The target is mycothiol acetyltransferase.

Target sequence: MIQNKIEIIEYSDDLKEAIKLLNYEWLEKYFRVEESDIKSLSNPREEIIDKGGFIFYAKLNDKIVGTVSLLKKTESVYELGKMAVSEKAQGYKIGTLLMEHCLDFAKQKHLKTLILYSNTQLESAIHLYRKYGFSEIKLDEGLYERANIKMEKHIL

Starting minibinder sequence: VSEEERRRVRHLVFFAKLPDGSVPVVALRQALGRVVMTVRAKVDGRVEERTYPLPILFGEAGELAERVFQALIAQ

Co-folded model of the target and the binder:
């Protein structure tokens, strides 16, 4: 029998490197790290938190194994992004818990709309987004070269 | 874990895989100003899940959730 504990926690500066390392794992494996990713992932306080965003981490048995951010776009629209789960934590439903936390948090903060950008080759991620009520909308100008799908969920 | 870190916790999940293949779970979350505990366990061969609103602070509920989990896996 193996006991497990998962905690969802907020950003602190001692976790600065974790958002970068977790996101680089999937970006380098499937795509490439784009200039906008370097800026935000290297400077999460300045580029996300100070701009009115939020960063969450998943901790499995005291080890950081996942992250997600809510990036402020307008007073009513936030981008769900910078989502990453370590391969070492597969099978623990970390992505589900991070998604559920973001949705609970969005309701608590009275955020109106969540958007996200993804790539259809990330099949498990797309499945998760659809499961939690995200729907495809028209992709605008390419914020990310890697993105071929934009999705949206209205909170409430 | 520091007190500051504990204050930042909004979700807490305890779970284990038992030899019989069951996966008891105790999950605690705080949303919309409420603390809610969900308990999943095998009862009479069936997986049952119940959700309890708790009229206490998340920090106090965390200790309760851990005690409930330890009782579930001690069977």
């Amino acid at each position: 029998m193996i006991q497990n504990k998962i905690e969802i926690i907020e950003y602190s500066d001692d976790l600065k490197e974790a958002i970068k390392l977790l996101n680089y794992e999937w970006l380098e494996k499937y795509f490439r790290v784009e200039e906008s990713d370097i800026k935000s992932l290297s400077n999460p306080r300045e580029e996300i938190i100070d701009k009115g965003g939020f960063i969450f981490y998943a901790k499995l048995n005291d080890k950081i194994v996942g992250t997600v951010s809510l990036l402020k776009k307008t007073e009513s629209v936030y981008e769900l992004g910078k989502m990453a789960v370590s391969e070492k934590a597969q099978g623990y439903k970390i992505g589900t818990l991070l998604m559920e936390h973001c949705l609970d948090f969005a309701k608590q903060k009275h955020l109106k709309t969540l958007i996200l950008y993804s790539n259809t080759q990330l099949e498990s991620a797309i499945h998760l987004y659809r499961k939690y009520g995200f729907s495809e909308i028209k992709l605008d100008e390419g914020l990310y070269e890697r993105a071929n799908i934009k999705m949206e969920k209205h909170i409430l | 874990v520091s007190e500051e870190e504990r204050r930042r916790v909004r979700h807490l999940v305890f779970f284990a895989k038992l030899p019989d293949g069951s996966v008891p779970v105790v999950a605690l979350r705080q949303a919309l100003g409420r603390v809610v505990m969900t308990v999943r366990a095998k009862v009479d061969g069936r997986v049952e899940e119940r959700t309890y609103p708790l009229p206490i602070l998340f920090g106090e509920a965390g200790e309760l959730a851990e005690r409930v989990f330890q009782a579930l896996i001690a069977q």

All structures and binding outcomes here are computational predictions, and none has been measured.

What does R8L do in the loop before the binder's first strand?

It is predicted to be very damaging relative to the reference, the best design so far and for now the starting one. Arg8 lies against target Glu10, whereas the leucine candidate cannot be placed reliably. A positive charge plausibly suits this acidic neighbour better than a hydrocarbon does.

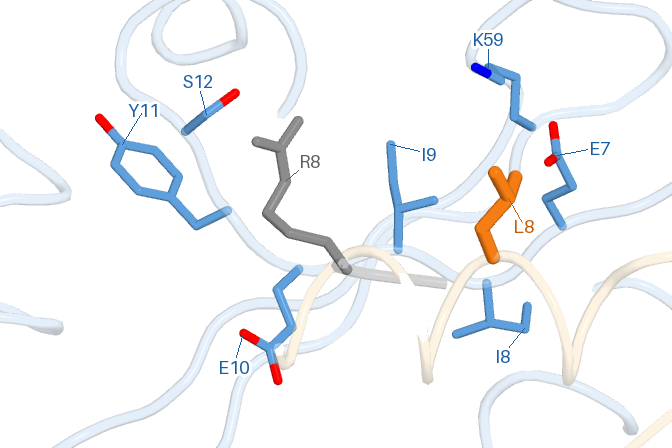
R8L overlaid on the earlier pose near target Glu10 and Ser12, with the old side chain gray, the new one orange and target residues blue. These views use one predicted model apiece and draw its polar contacts as dashes; the description keeps to bonds found in a majority of the models.

How does I73W fare in the binder's second helix?

It is expected to reduce affinity sharply. Ile73 rests against target Met1 and Gln3, and no dependable complex emerges with tryptophan, whose double ring may be too bulky here.

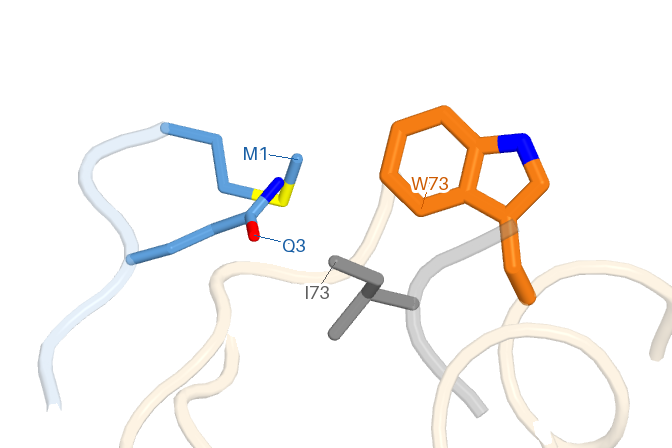
I73W overlaid on the earlier pose beside target Met1 and Gln3.

What about F15S, in the first strand?

The prediction is severe damage. Phe15 pairs its backbone with target Asn4 and lays its side chain against Asn4, Ile6 and Tyr92. Small, polar serine probably cannot cover that patch, and the candidate's placement is uncertain.

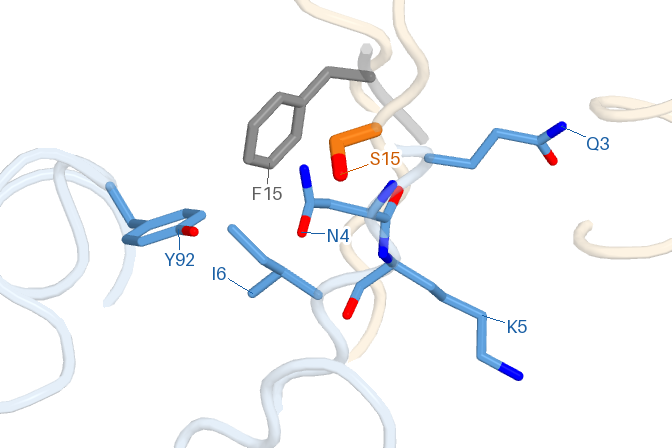
F15S overlaid on the earlier pose near target Asn4, Ile6 and Tyr92.

What happens with V13G, in the same strand?

Expected affinity falls steeply, with no trustworthy binding mode. Val13 hydrogen-bonds to the backbone of target Ile6 and touches Leu97. Glycine removes the hydrophobic side chain and likely loosens the strand.

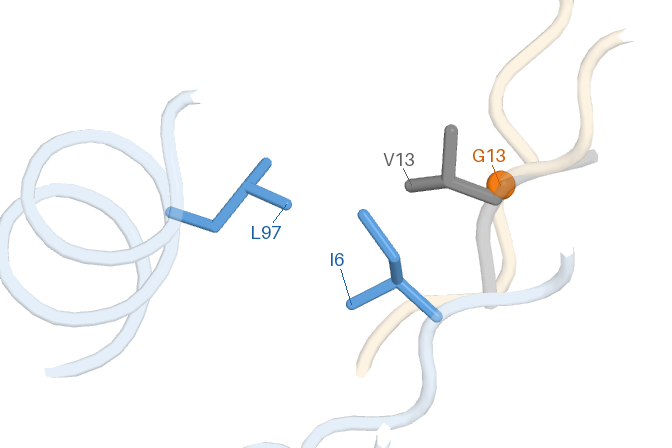
V13G overlaid on the earlier pose beside target Ile6 and Leu97.

And F14M, one position along?

This edit is predicted to be highly damaging. Phe14 sits against target Lys5, and the methionine candidate has no clear docking position. A flat ring may support the lysine's long hydrocarbon stem better than a flexible chain can.

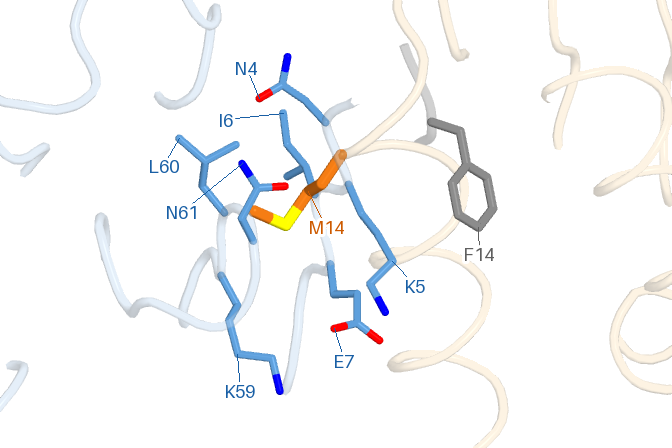
F14M overlaid on the earlier pose near target Lys5, Leu60 and Asn61.

What is the effect of E5F in the first helix?

A large reduction in affinity is expected. Glu5 is close to target Asp14, so removing its like charge might seem helpful, yet the complex is no longer modelled reliably. The contacts do not explain this.

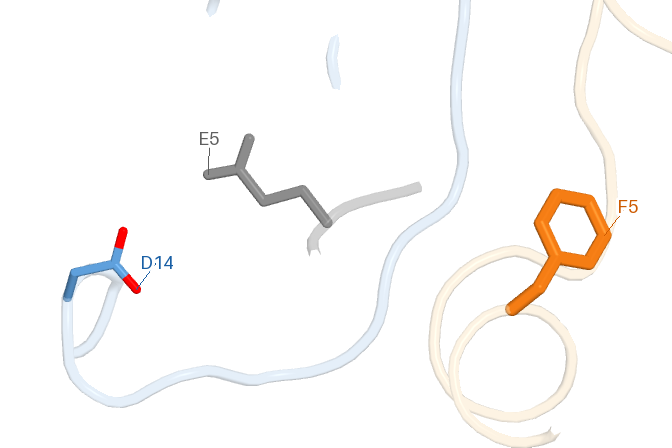
E5F overlaid on the earlier pose near target Asp14.

How does the first strand respond to H11R?

The edit is predicted to be advantageous, and this candidate becomes the reference. His11 touches target Ile8 and His101, hydrogen-bonding to the Ile8 backbone and to His101. Arginine gives up only the His101 hydrogen bond, while reaching target Leu97 and forming a salt bridge with Asp104. Its length and charge appear to suit a hydrophobic patch with an acid at its edge. Nearby, binder Arg8 trades packing against target Glu10 for a backbone hydrogen bond and meets Ser12, while binder Val9 gains contact with target Ile9.

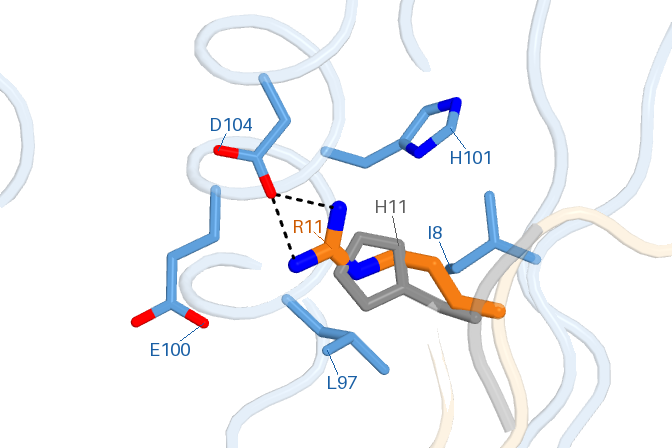
H11R among target Ile8, Leu97, His101 and Asp104.

What does F14H do to this reference?

It is expected to reduce affinity greatly, leaving the binder's position unresolved. Histidine keeps a ring where Phe14 meets target Lys5, but a smaller, more polar one. Together with methionine, this suggests that both ring shape and hydrophobicity matter.

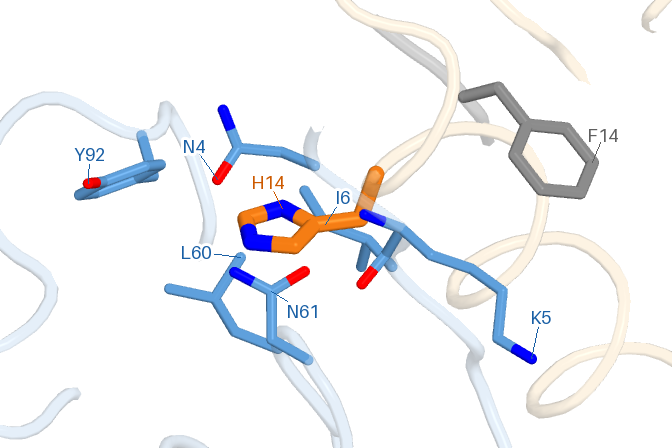
F14H overlaid on the earlier pose near target Lys5, Leu60 and Asn61.

How does the strand edit V13A compare?

It is predicted to be very damaging, and no convincing complex results. Like glycine, alanine is probably too short to replace valine against target Leu97, and it lacks the branching that favors strands.

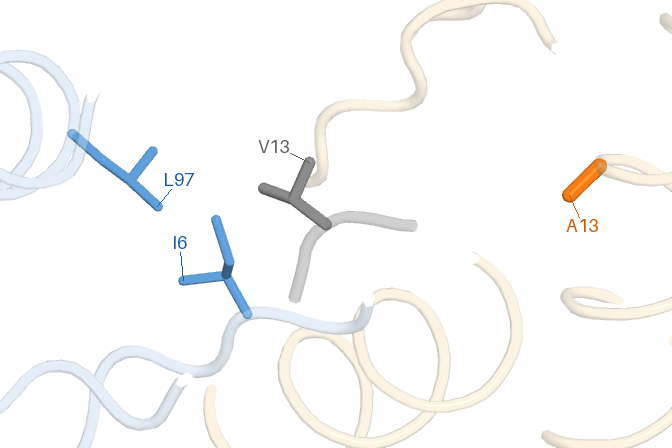
V13A overlaid on the earlier pose beside target Ile6 and Leu97.

What follows from V1M, at the binder's N-terminus?

It is expected to enhance affinity and is carried forward. Val1 has no consistent target contact, while methionine just grazes target Glu7, and binder Arg8 regains its packing against target Glu10. Such small changes offer only a weak explanation.

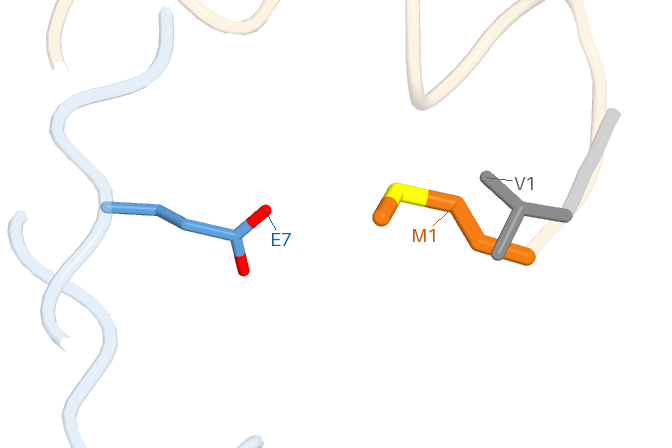
V1M near target Glu7.

What does F15L do in the first strand?

It is predicted to be damaging. Leucine keeps the backbone bond to target Asn4 and contacts with Asn4 and Tyr92, but loses Ile6. Hydrophobicity without the ring's reach seems insufficient.

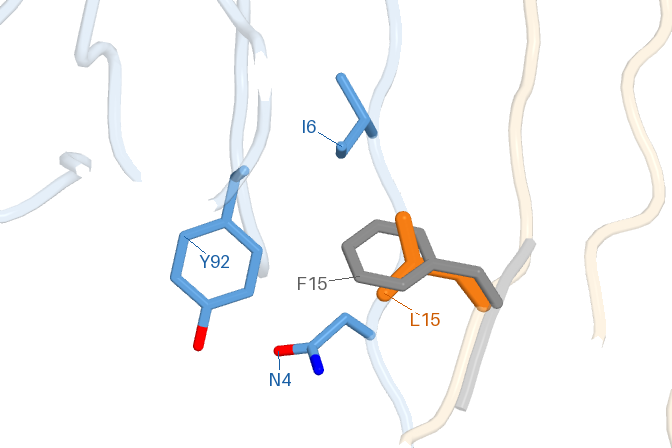
F15L beside target Asn4, Ile6 and Tyr92.

How does V9K fare in the loop before that strand?

Affinity is expected to drop sharply. Valine touches target Glu7 and Ile9, whereas lysine lies against His101, Asp104 and Phe105 on the target helix. Binder Arg7 gains a backbone hydrogen bond to target Gln108, but binder Arg8 loses its hold on target Glu10 and Ser12. The rearrangement may cost more than it returns.

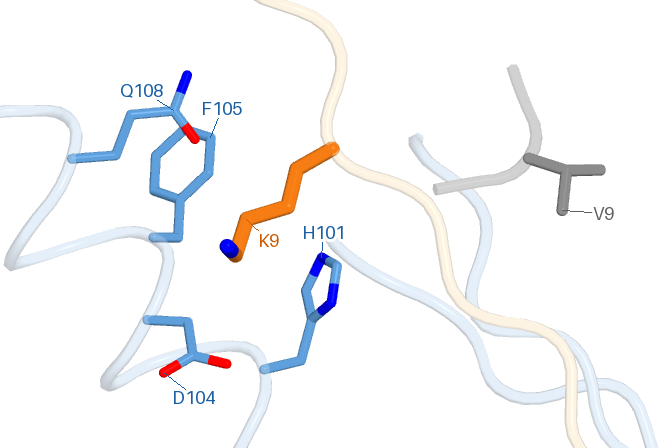
V9K near target His101, Asp104 and Phe105, with the old binder overlaid on the new pose.

Back in the strand, what about F15I?

A reduction in affinity is predicted. Isoleucine retains the backbone bond and packing with target Asn4 but misses Ile6 and Tyr92, and binder Ala16 leaves target Met1. A new salt bridge from binder Arg8 to target Asp14 and a backbone bond from binder Lys17 to target Ile2 apparently cannot make up for the missing ring.

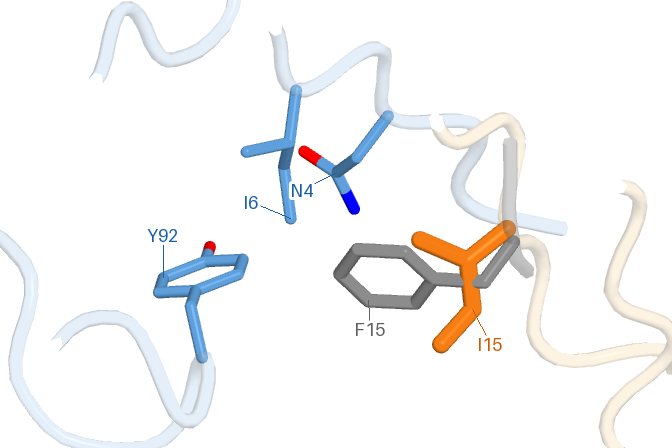
F15I beside target Asn4, Ile6 and Tyr92.

What happens with A16I, in the loop after the strand?

It is predicted to be severely damaging. Ala16 nestles against target Met1, and the isoleucine candidate cannot be positioned with confidence. A larger, branched side chain may crowd the target's N-terminus.

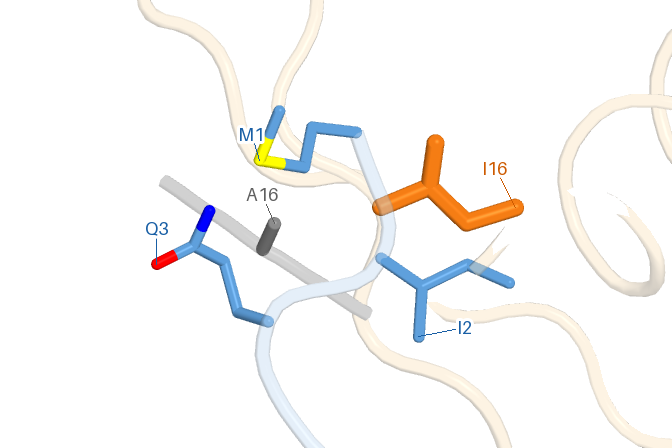
A16I near target Met1, Ile2 and Gln3.

What does the loop edit V9P do?

It is predicted to be advantageous and joins the reference. Position 9 leaves target Glu7 and Ile9 for Asp104, Phe105 and Gln108 on the helix. Binder Arg8 exchanges its backbone bond and packing at target Glu10 for a salt bridge, losing Ser12. Binder Glu4 gains a salt bridge with target Lys109, and binder Arg11 a hydrogen bond to target His101. Since lysine also reaches this helix, the benefit may come from proline's rigid ring holding the loop in a shape that supports these pairings.

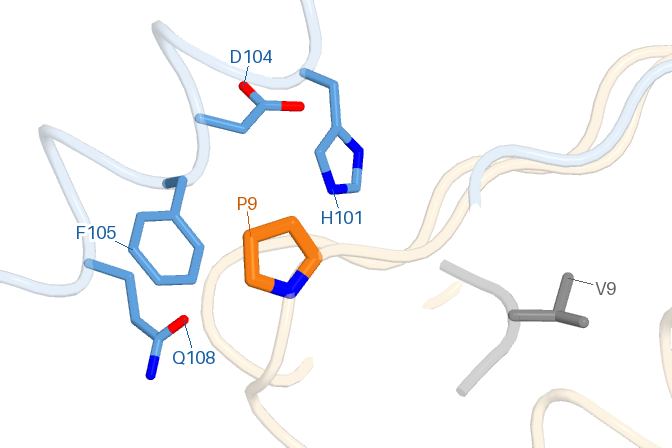
V9P near target Asp104, Phe105 and Gln108, with the old binder overlaid on the new pose.

How does P9E compare at that position?

It is expected to reduce affinity. Glutamate touches the same target residues, Asp104, Phe105 and Gln108, so the contacts alone do not explain it. Lost rigidity, or an acid placed beside Asp104, could be responsible.

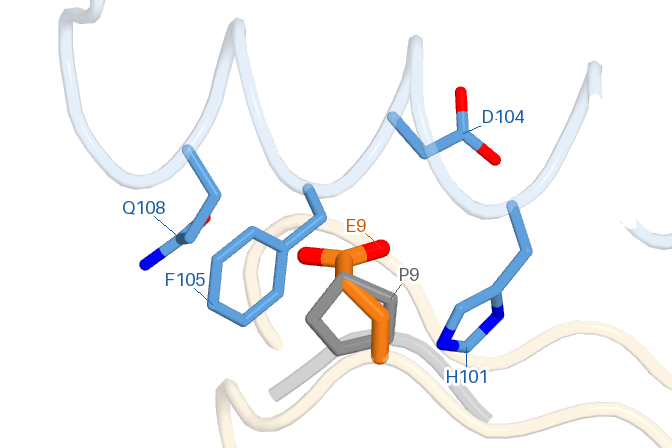
P9E beside target Asp104, Phe105 and Gln108.

What is the effect of R7Q in the first helix?

It is predicted to be tolerated, with essentially no change, so the reference keeps Arg7. Glutamine settles against target Gln108, which arginine only brushes, but binder Arg8 loses its salt bridge with target Glu10. The two effects may cancel.

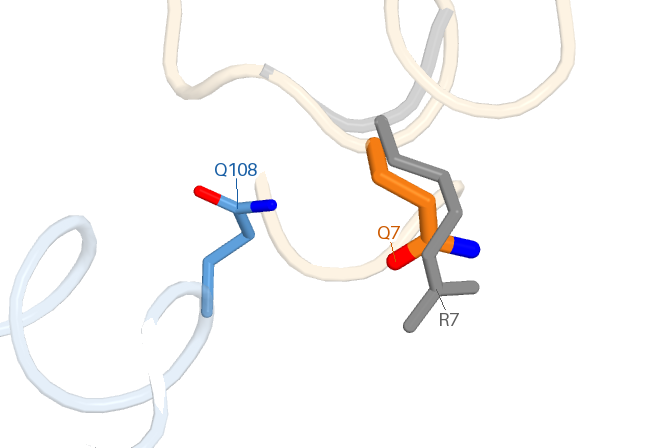
R7Q beside target Gln108.

How does P9M fare in the adjoining loop?

It is predicted to be damaging. Methionine keeps proline's partners and adds target His101, but the salt bridges from binder Glu4 and Arg8 to target Lys109 and Glu10 disappear, as does binder Arg11's contact with target Glu100. Loop shape again seems to matter more than side-chain reach.

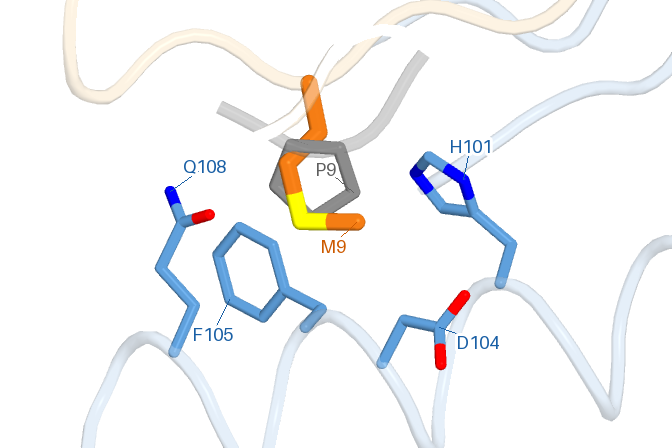
P9M beside target His101, Asp104, Phase105 and Gln108.

Which design comes out best overall?

The candidate combining V1M, V9P and H11R does, and it is predicted to bind far better than the starting design.

Final sequence: MSEEERRRPRRLVFFAKLPDGSVPVVALRQALGRVVMTVRAKVDGRVEERTYPLPILFGEAGELAERVFQALIAQ

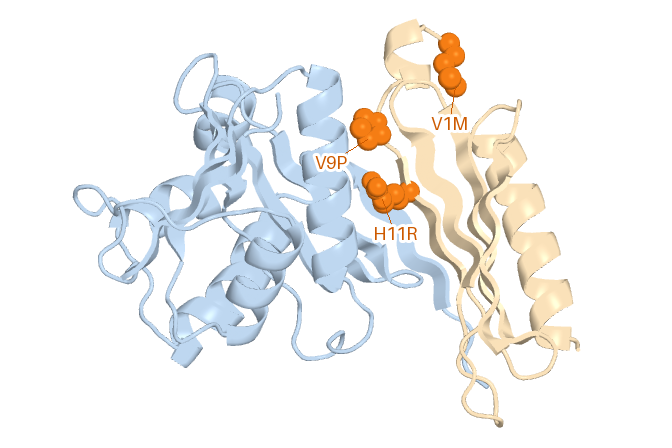
The whole final complex, with the target pale blue, the binder pale orange and side chains that differ from the start as orange spheres.

What does this target want from a binder?

The predictions favor a binder strand whose positions 11, 13 and 15 pair with the backbone of target Ile8, Ile6 and Asn4. Along it, they prefer a long, positive arginine at 11 to reach target Asp104, branched valine at 13 against target Leu97, and phenylalanines at 14 and 15 for target Lys5 and the Ile6–Tyr92 patch. Before the strand, they favor proline at 9 against the target helix, with binder Glu4 and Arg8 meeting opposite charges at target Lys109 and Glu10. Methionine at 1 is also favored, for less obvious reasons.

The predictions argue against shrinking binder position 13, replacing either phenylalanine, or adding bulk at 16 or 73 beside the target's N-terminus. They also disfavor long, flexible side chains at 9 and hydrophobic replacements for binder Glu5 or Arg8.